User: How does a nanobody grip a small, largely helical surface where exposed aromatic and aliphatic side chains lie beside charged ones? The target is a long-chain-fatty-acid–CoA ligase from environmental samples, possibly just one domain of it.

Target: MAALGTKNRMGDEMDEFVEINGTRVEMAELAASVMSELLDRESCAPDDNFFLLGGDSLLAVTAARRLSQKAGRPVAAQDIFLNPTPDELGAFLRTTPVAAHQR

Starting nanobody: QVQLQESGGGLVQAGGSLRLSCAASGSTSSIGTVGWYRQAPGKQRELVAVIVGGGTFYADSVKGRFTISRDNAKNTVYLQMDSLRPEDTAVYYCNAKLYGYAGAQYWGQGTQVTVSS

Modelled complex:
Amino acid sequence: MAALGTKNRMGDEMDEFVEINGTRVEMAELAASVMSELLDRESCAPDDNFFLLGGDSLLAVTAARRLSQKAGRPVAAQDIFLNPTPDELGAFLRTTPVAAHQR
Amino acid sequence: QVQLQESGGGLVQAGGSLRLSCAASGSTSSIGTVGWYRQAPGKQRELVAVIVGGGTFYADSVKGRFTISRDNAKNTVYLQMDSLRPEDTAVYYCNAKLYGYAGAQYWGQGTQVTVSS
Repeated sequence: MAALGTKNRMGDEMDEFVEINGTRVEMAELAASVMSELLDRESCAPDDNFFLLGGDSLLAVTAARRLSQKAGRPVAAQDIFLNPTPDELGAFLRTTPVAAHQR
Repeated sequence: QVQLQESGGGLVQAGGSLRLSCAASGSTSSIGTVGWYRQAPGKQRELVAVIVGGGTFYADSVKGRFTISRDNAKNTVYLQMDSLRPEDTAVYYCNAKLYGYAGAQYWGQGTQVTVSS
């Protein structure tokens, strides 16, 4: 089990998912969920580009903050610009170290 | 395949301006993200600016002084650099990333910018 809210048994290990409200969520699905919320869409496909669907610099800051909180790892606005699709951002999240002060 | 060619570098005094160009050729219709990076001697390459769709991003060190723009008719991305400082001295590289997940990336060969005090 690798969960932000309770415990990450192997803190420096890459995680493929986080637990949200009792449900395991893959990193790409987490990214798609945050993107769809901010773009006011029902969903985002794995290769949907945040900025081509109406995202902008302000929304990218908000996306980074929400993703950082939900995934338990640092995300900055530039990471959204460099990884603008759910698949790319999910891959980025899986390789990003868990925040040091967490556990 | 995409080929990128940077131009517009040179020697300039502090406070001056330069405009870098990144001209793309080949299969350019799939280019989604274009970024400018720079690498000073002895330092790691760092992101300077990105343009993707209608969005732009700037590193804090250049915000307010540099402007990235795209001319799709010419398949060229520009970096307008104003109020240049000696610490902006570096080789500047253009990077293009194709649309879609895991899209191929292409790099130019770089153009030298030297800002004298």

Advisor: It has to cover the greasy groups without stranding polar ones. Initially, binder Leu47, Val52, Phe57 and Tyr99 together cover target Phe51, Leu52, Gln78, Phe81 and Leu82. Binder Lys97 hydrogen-bonds to the target's Leu82 backbone and pairs with its Glu88, while binder Tyr101 rests on target Asp87. Numbering is sequential along each chain.

All structures and binding effects here are computed and would need testing by experiment. Each variant is compared with the parent, the best design so far.

User: What does Phe57Asn do in CDR2?

Advisor: It is predicted to impair binding severely. Phe57 lies against target Gln78 and Phe81, whereas the variant finds no reliable binding mode. A small polar amide probably cannot replace that hydrophobic cover.

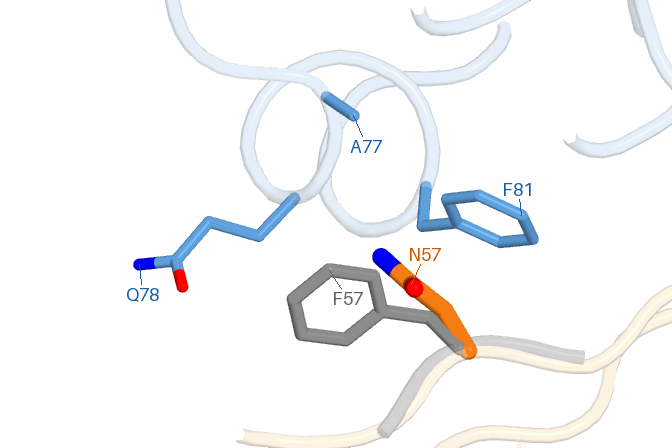
Phe57Asn on the parent's pose near target Gln78 and Phe81, with the old side chain gray, the new orange and target residues blue. The close-ups each come from a single predicted structure, whose polar contacts are dashed; the text goes by what most predictions agree on, which may be fewer bonds.

User: And Val52Ala/Gly55Ala, also in CDR2?

Advisor: The modelled interface improves, making this the parent. Ala52 keeps target Phe51 but loses Phe81. Where glycine only grazed those rings, Ala55 presses against both and against target Asp56. This variant alone cannot apportion the credit.

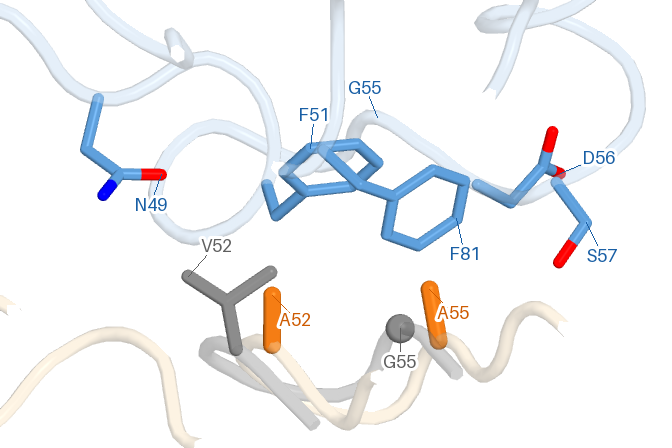
Val52Ala/Gly55Ala beside target Phe51, Asp56 and Phe81.

User: What about Lys97Leu in CDR3?

Advisor: Predicted affinity is far lower, with no dependable pose. Lysine donates a hydrogen bond to the backbone of target Leu82, which leucine's hydrocarbon side chain cannot do.

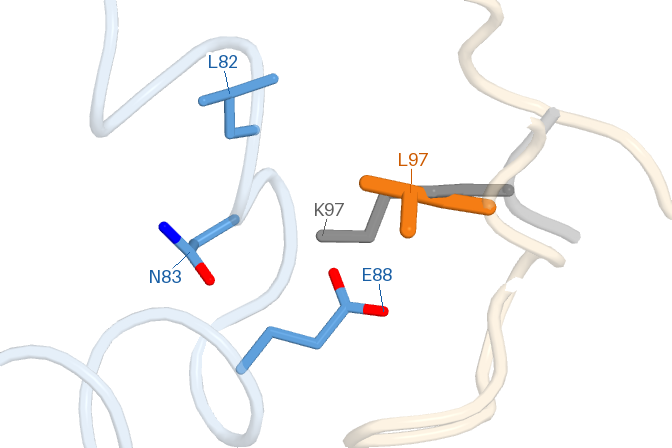
Lys97Leu near target Leu82, Asn83 and Glu88.

User: How does Ala52Ile/Ala55Lys fare?

Advisor: It is predicted to be strongly deleterious. Both alanines touch target Phe51, and their replacements leave no credible complex. Crowding is plausible, though either substitution could be responsible.

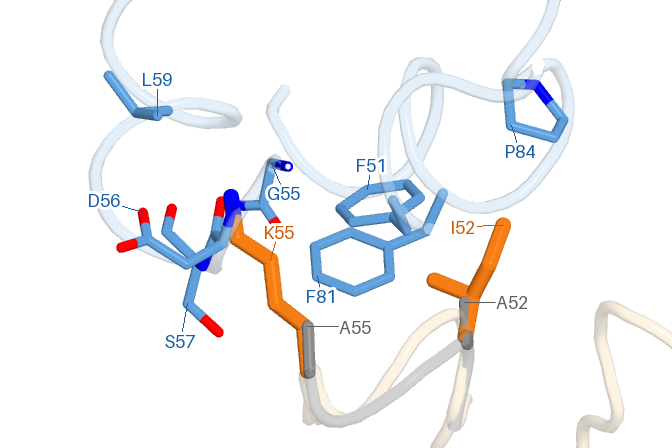
Ala52Ile/Ala55Lys on the parent's pose, near target Phe51, Asp56 and Phe81.

User: And Ala52Val alone?

Advisor: This is predicted to improve binding and becomes the parent. Valine regains target Phe81 alongside Phe51, apparently outweighing lost contacts from binder Leu47, Ala55 and Thr56 to target Leu82, Asp56 and Ser57, respectively. Only Gly55Ala now differs from the start, so it accounts for the gain so far.

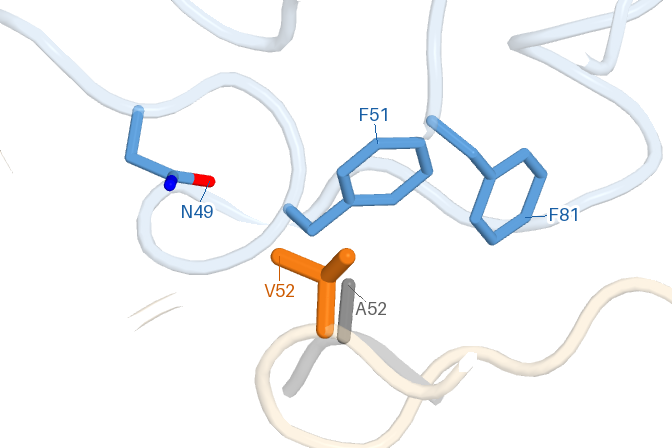
Ala52Val beside target Phe51 and Phe81.

User: What happens with Val52Pro?

Advisor: The modelled interface deteriorates. Proline keeps both target phenylalanines and adds target Pro84 and a backbone hydrogen bond to target Asn49, while binder Leu47 regains target Leu82. These contacts do not explain the decline; proline may strain the backbone.

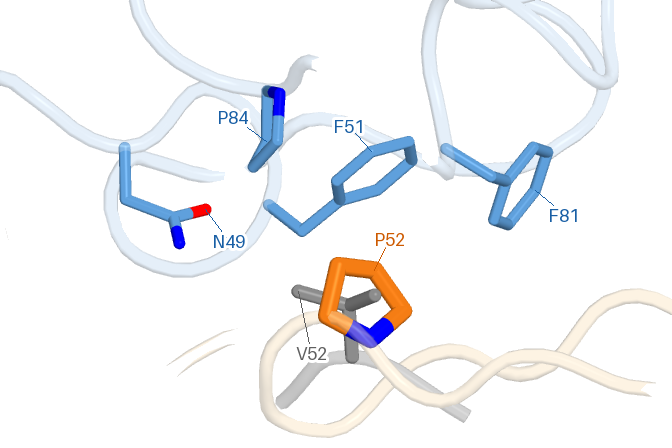
Val52Pro among target Asn49, Phe51, Phe81 and Pro84.

User: What about Lys97Tyr/Tyr101Leu in CDR3?

Advisor: Predicted affinity falls sharply. The parent's Lys97 bonds to the target's Leu82 backbone and its Tyr101 meets target Asp87, but the variant has no convincing placement. Losing lysine is the likely cause, although the pair is not separated.

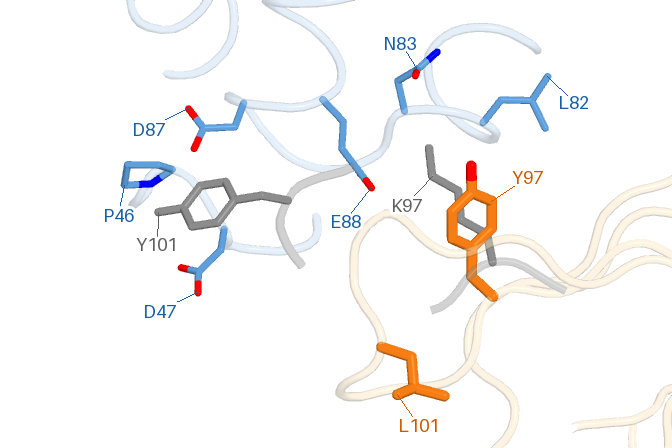
Lys97Tyr/Tyr101Leu on the parent's pose, near target Leu82, Asn83 and Asp87.

User: And Ala55Leu?

Advisor: It is predicted to be highly deleterious, leaving no reliable pose. Alanine's methyl sits against target Phe51 and Phe81, where leucine is probably too bulky to settle comfortably.

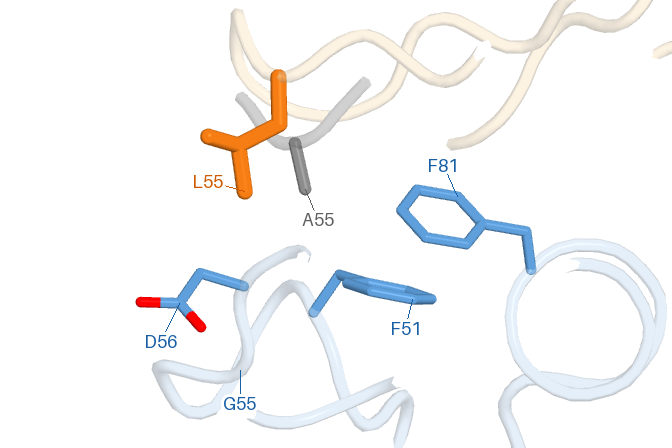
Ala55Leu near target Phe51, Asp56 and Phe81.

User: What does Phe57Leu do?

Advisor: It is predicted to be neutral, so the parent stays. Leucine preserves the packing on target Gln78 and Phe81 and adds Ala77. Given asparagine's result, hydrophobic bulk seems to matter more than aromaticity.

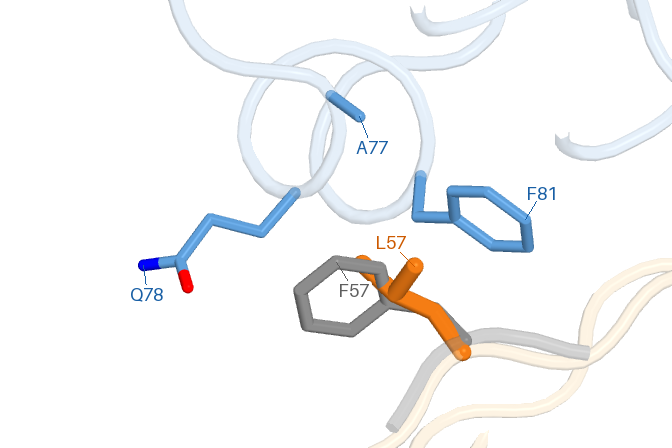
Phe57Leu beside target Ala77, Gln78 and Phe81.

User: And its neighbor, Thr56Ile?

Advisor: Predicted affinity is lower. Both side chains only brush target Ser57 and Phe81, and binder Leu47 picks up target Leu82, so contacts offer no explanation. Perhaps a mostly exposed position suits threonine's hydroxyl.

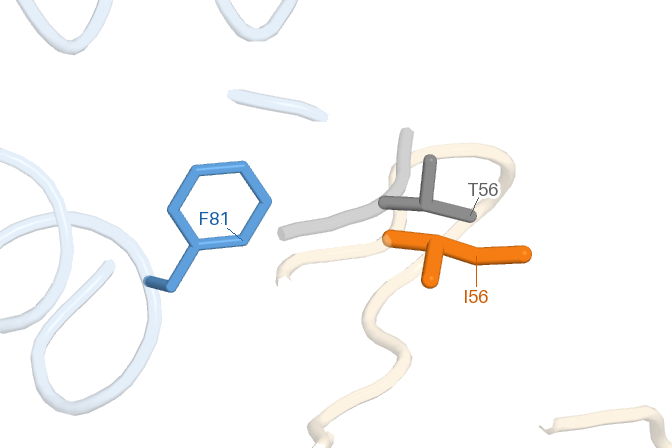
Thr56Ile near target Phe81.

User: How about Tyr101Pro/Ala104Pro in CDR3?

Advisor: The modelled interface is about as good as before, and the parent is retained. Tyrosine's packing on target Asp87 gives way to proline's light touch on Asp87 and Glu88. Position 104 makes no lasting contact either way. That tyrosine contact seems dispensable in this parent.

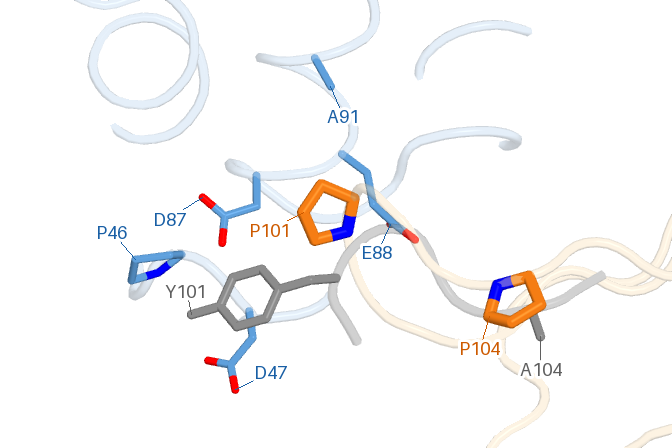
Tyr101Pro/Ala104Pro near target Asp87, Glu88 and Ala91.

User: And Val52Leu/Phe57Met?

Advisor: Together they are predicted to impair binding. Binder Leu52 keeps target Phe51 but trades Phe81 for Pro84. Met57 holds target Gln78 and Phe81 and adds Ala77, while binder Ala55 regains target Asp56. Leucine may fit the aromatic pair less well, but neither substitution is isolated.

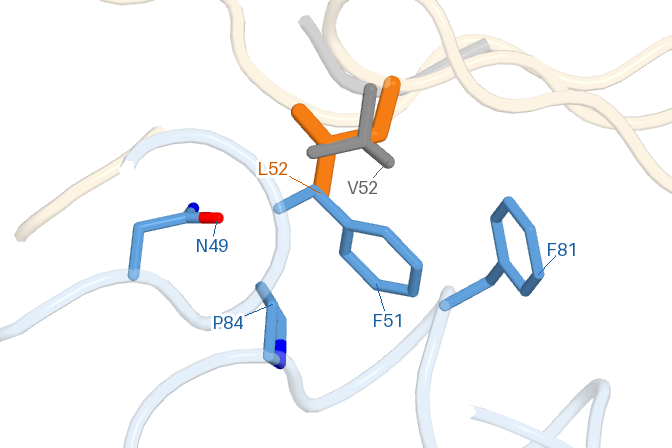
Val52Leu among target Phe51, Phe81 and Pro84.

User: What about Thr33Pro/Gly53Ala, in CDR1 and CDR2?

Advisor: The pair is predicted to be beneficial and is carried forward. Thr33 only skims target Phe81 and Pro84, whereas proline nestles against Leu82 and Pro84. Ala53 turns glycine's faint contact with target Leu52 into packing on Phe51 and Leu52, although binder Tyr99 leaves that leucine. Both may fill small hydrophobic gaps.

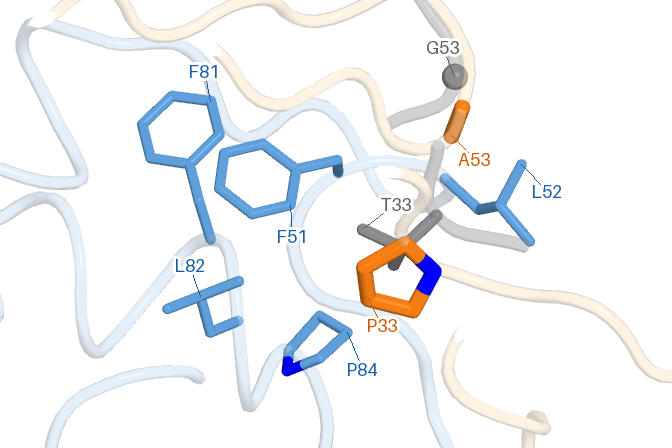
Thr33Pro/Gly53Ala beside target Phe51, Leu52, Leu82 and Pro84.

User: And Tyr99Arg in CDR3?

Advisor: Predicted affinity is higher, giving a new parent. Arginine, like tyrosine, hardly contacts target Glu88, but binder Tyr101 now lies against target Arg94 and hydrogen-bonds to it. The benefit may come from loop positioning or longer-range attraction to nearby acidic groups.

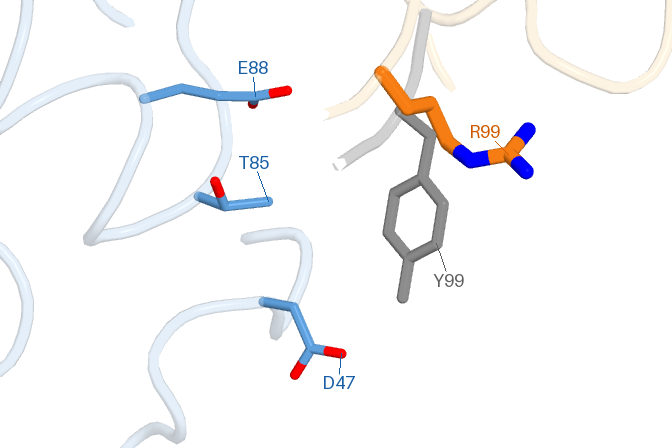
Tyr99Arg near target Asp47, Thr85 and Glu88.

User: What does Thr56Trp/Lys97Asn do?

Advisor: The modelled interface deteriorates badly, with no trustworthy pose. Thr56 is peripheral, but Lys97 in this parent hydrogen-bonds to target Asn83 as well as the Leu82 backbone. Asparagine is probably too short for that role, and tryptophan may contribute to the loss.

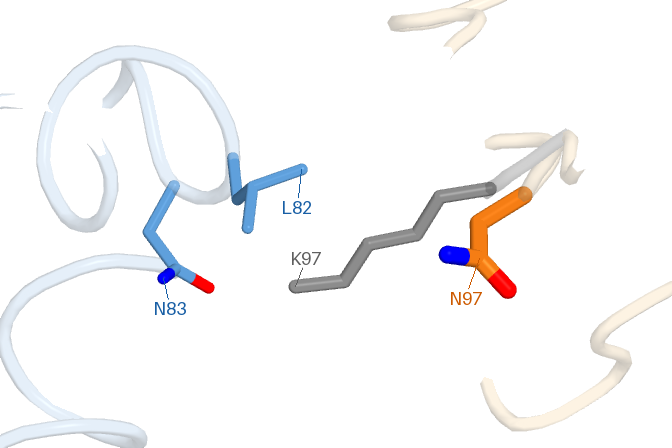
Lys97Asn on the parent's pose, near target Leu82 and Asn83.

User: And Pro33Ala/Thr56Leu?

Advisor: This is predicted to impair binding greatly. Ala33 gives up proline's packing on target Leu82 and merely grazes Phe81. Leu56 stays as loosely engaged with target Ser57 and Phe81 as threonine, and binder Tyr101 loses target Ala91. Both substitutions may cost something.

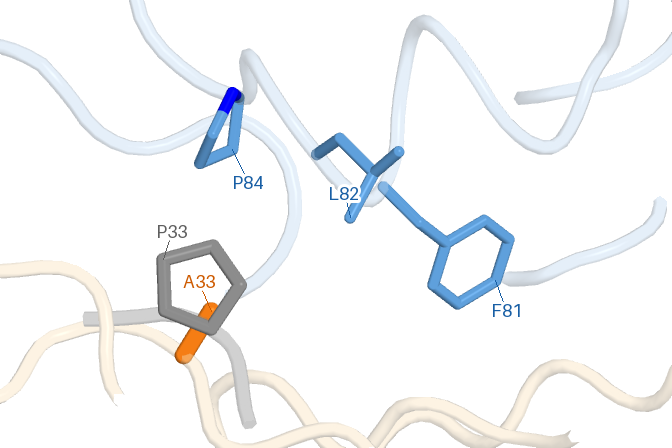
Pro33Ala near target Phe81, Leu82 and Pro84.

User: How does Ala55Phe/Arg99Tyr fare?

Advisor: Predicted affinity is much lower. Phe55 keeps target Phe51 and adds Asp56, and Tyr99 moves beyond arginine's marginal contact to pack and hydrogen-bond with target Asn49. However, binder Gly100 loses its backbone bond to target Glu88, and Tyr101 loses target Ala91 and its bond to Arg94. The new contacts seem to come at the expense of CDR3's hold.

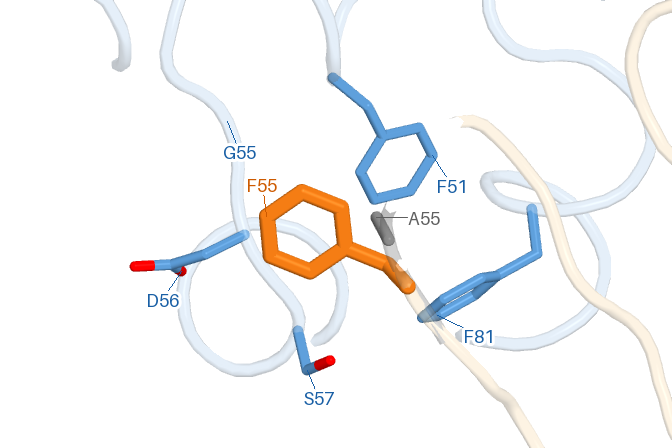
Ala55Phe near target Phe51, Asp56 and Phe81.

User: And Lys97Ser?

Advisor: It is predicted to be severely deleterious, leaving no credible binding mode. Serine is polar but uncharged, and probably cannot reach lysine's partners, target Asn83 and the Leu82 backbone.

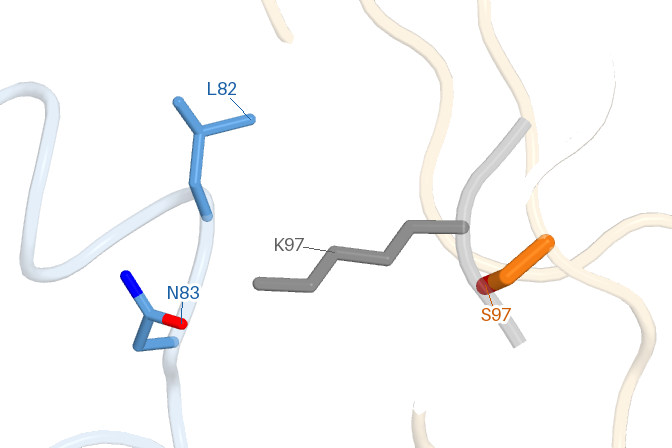
Lys97Ser on the parent's pose, near target Leu82 and Asn83.

User: Which design comes out best overall?

Advisor: It is Thr33Pro/Gly53Ala/Gly55Ala/Tyr99Arg, with a confidently modelled interface and much higher predicted affinity than the start.

Final nanobody: QVQLQESGGGLVQAGGSLRLSCAASGSTSSIGPVGWYRQAPGKQRELVAVIVAGATFYADSVKGRFTISRDNAKNTVYLQMDSLRPEDTAVYYCNAKLRGYAGAQYWGQGTQVTVSS

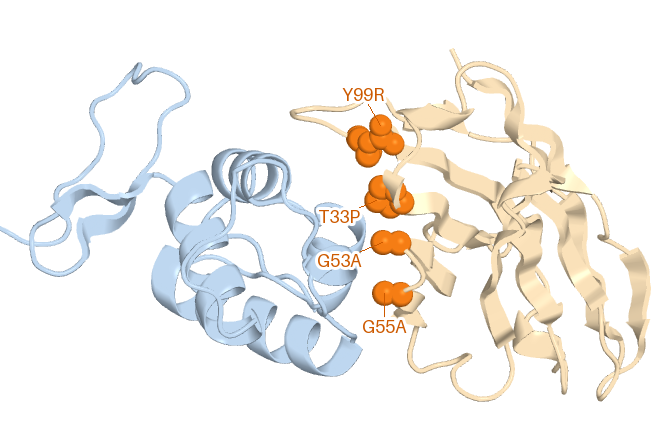
The final complex, with the target pale blue, the binder pale orange and side chains that differ from the start as orange spheres.

User: So what does this target want from a binder?

Advisor: The predictions favor closely fitted hydrophobic cover over target Phe51, Leu52, Phe81 and Leu82. On the binder, that means valine at 52, alanine at 55, phenylalanine or leucine at 57, and Pro33 together with Ala53, supported by Leu47 and Val50.

At the polar edge, they favor binder Lys97, whose long, charged side chain reaches target Asn83 and the Leu82 backbone. Arginine is preferred at 99, accompanying contacts from binder Gly100 to target Glu88 and from binder Tyr101 to target Ala91 and Arg94.

They argue against replacing the binder's Lys97, enlarging Ala55, putting a small polar residue at 57, proline at 52 or hydrophobic bulk at 56. Extra contacts alone do not ensure better predicted binding.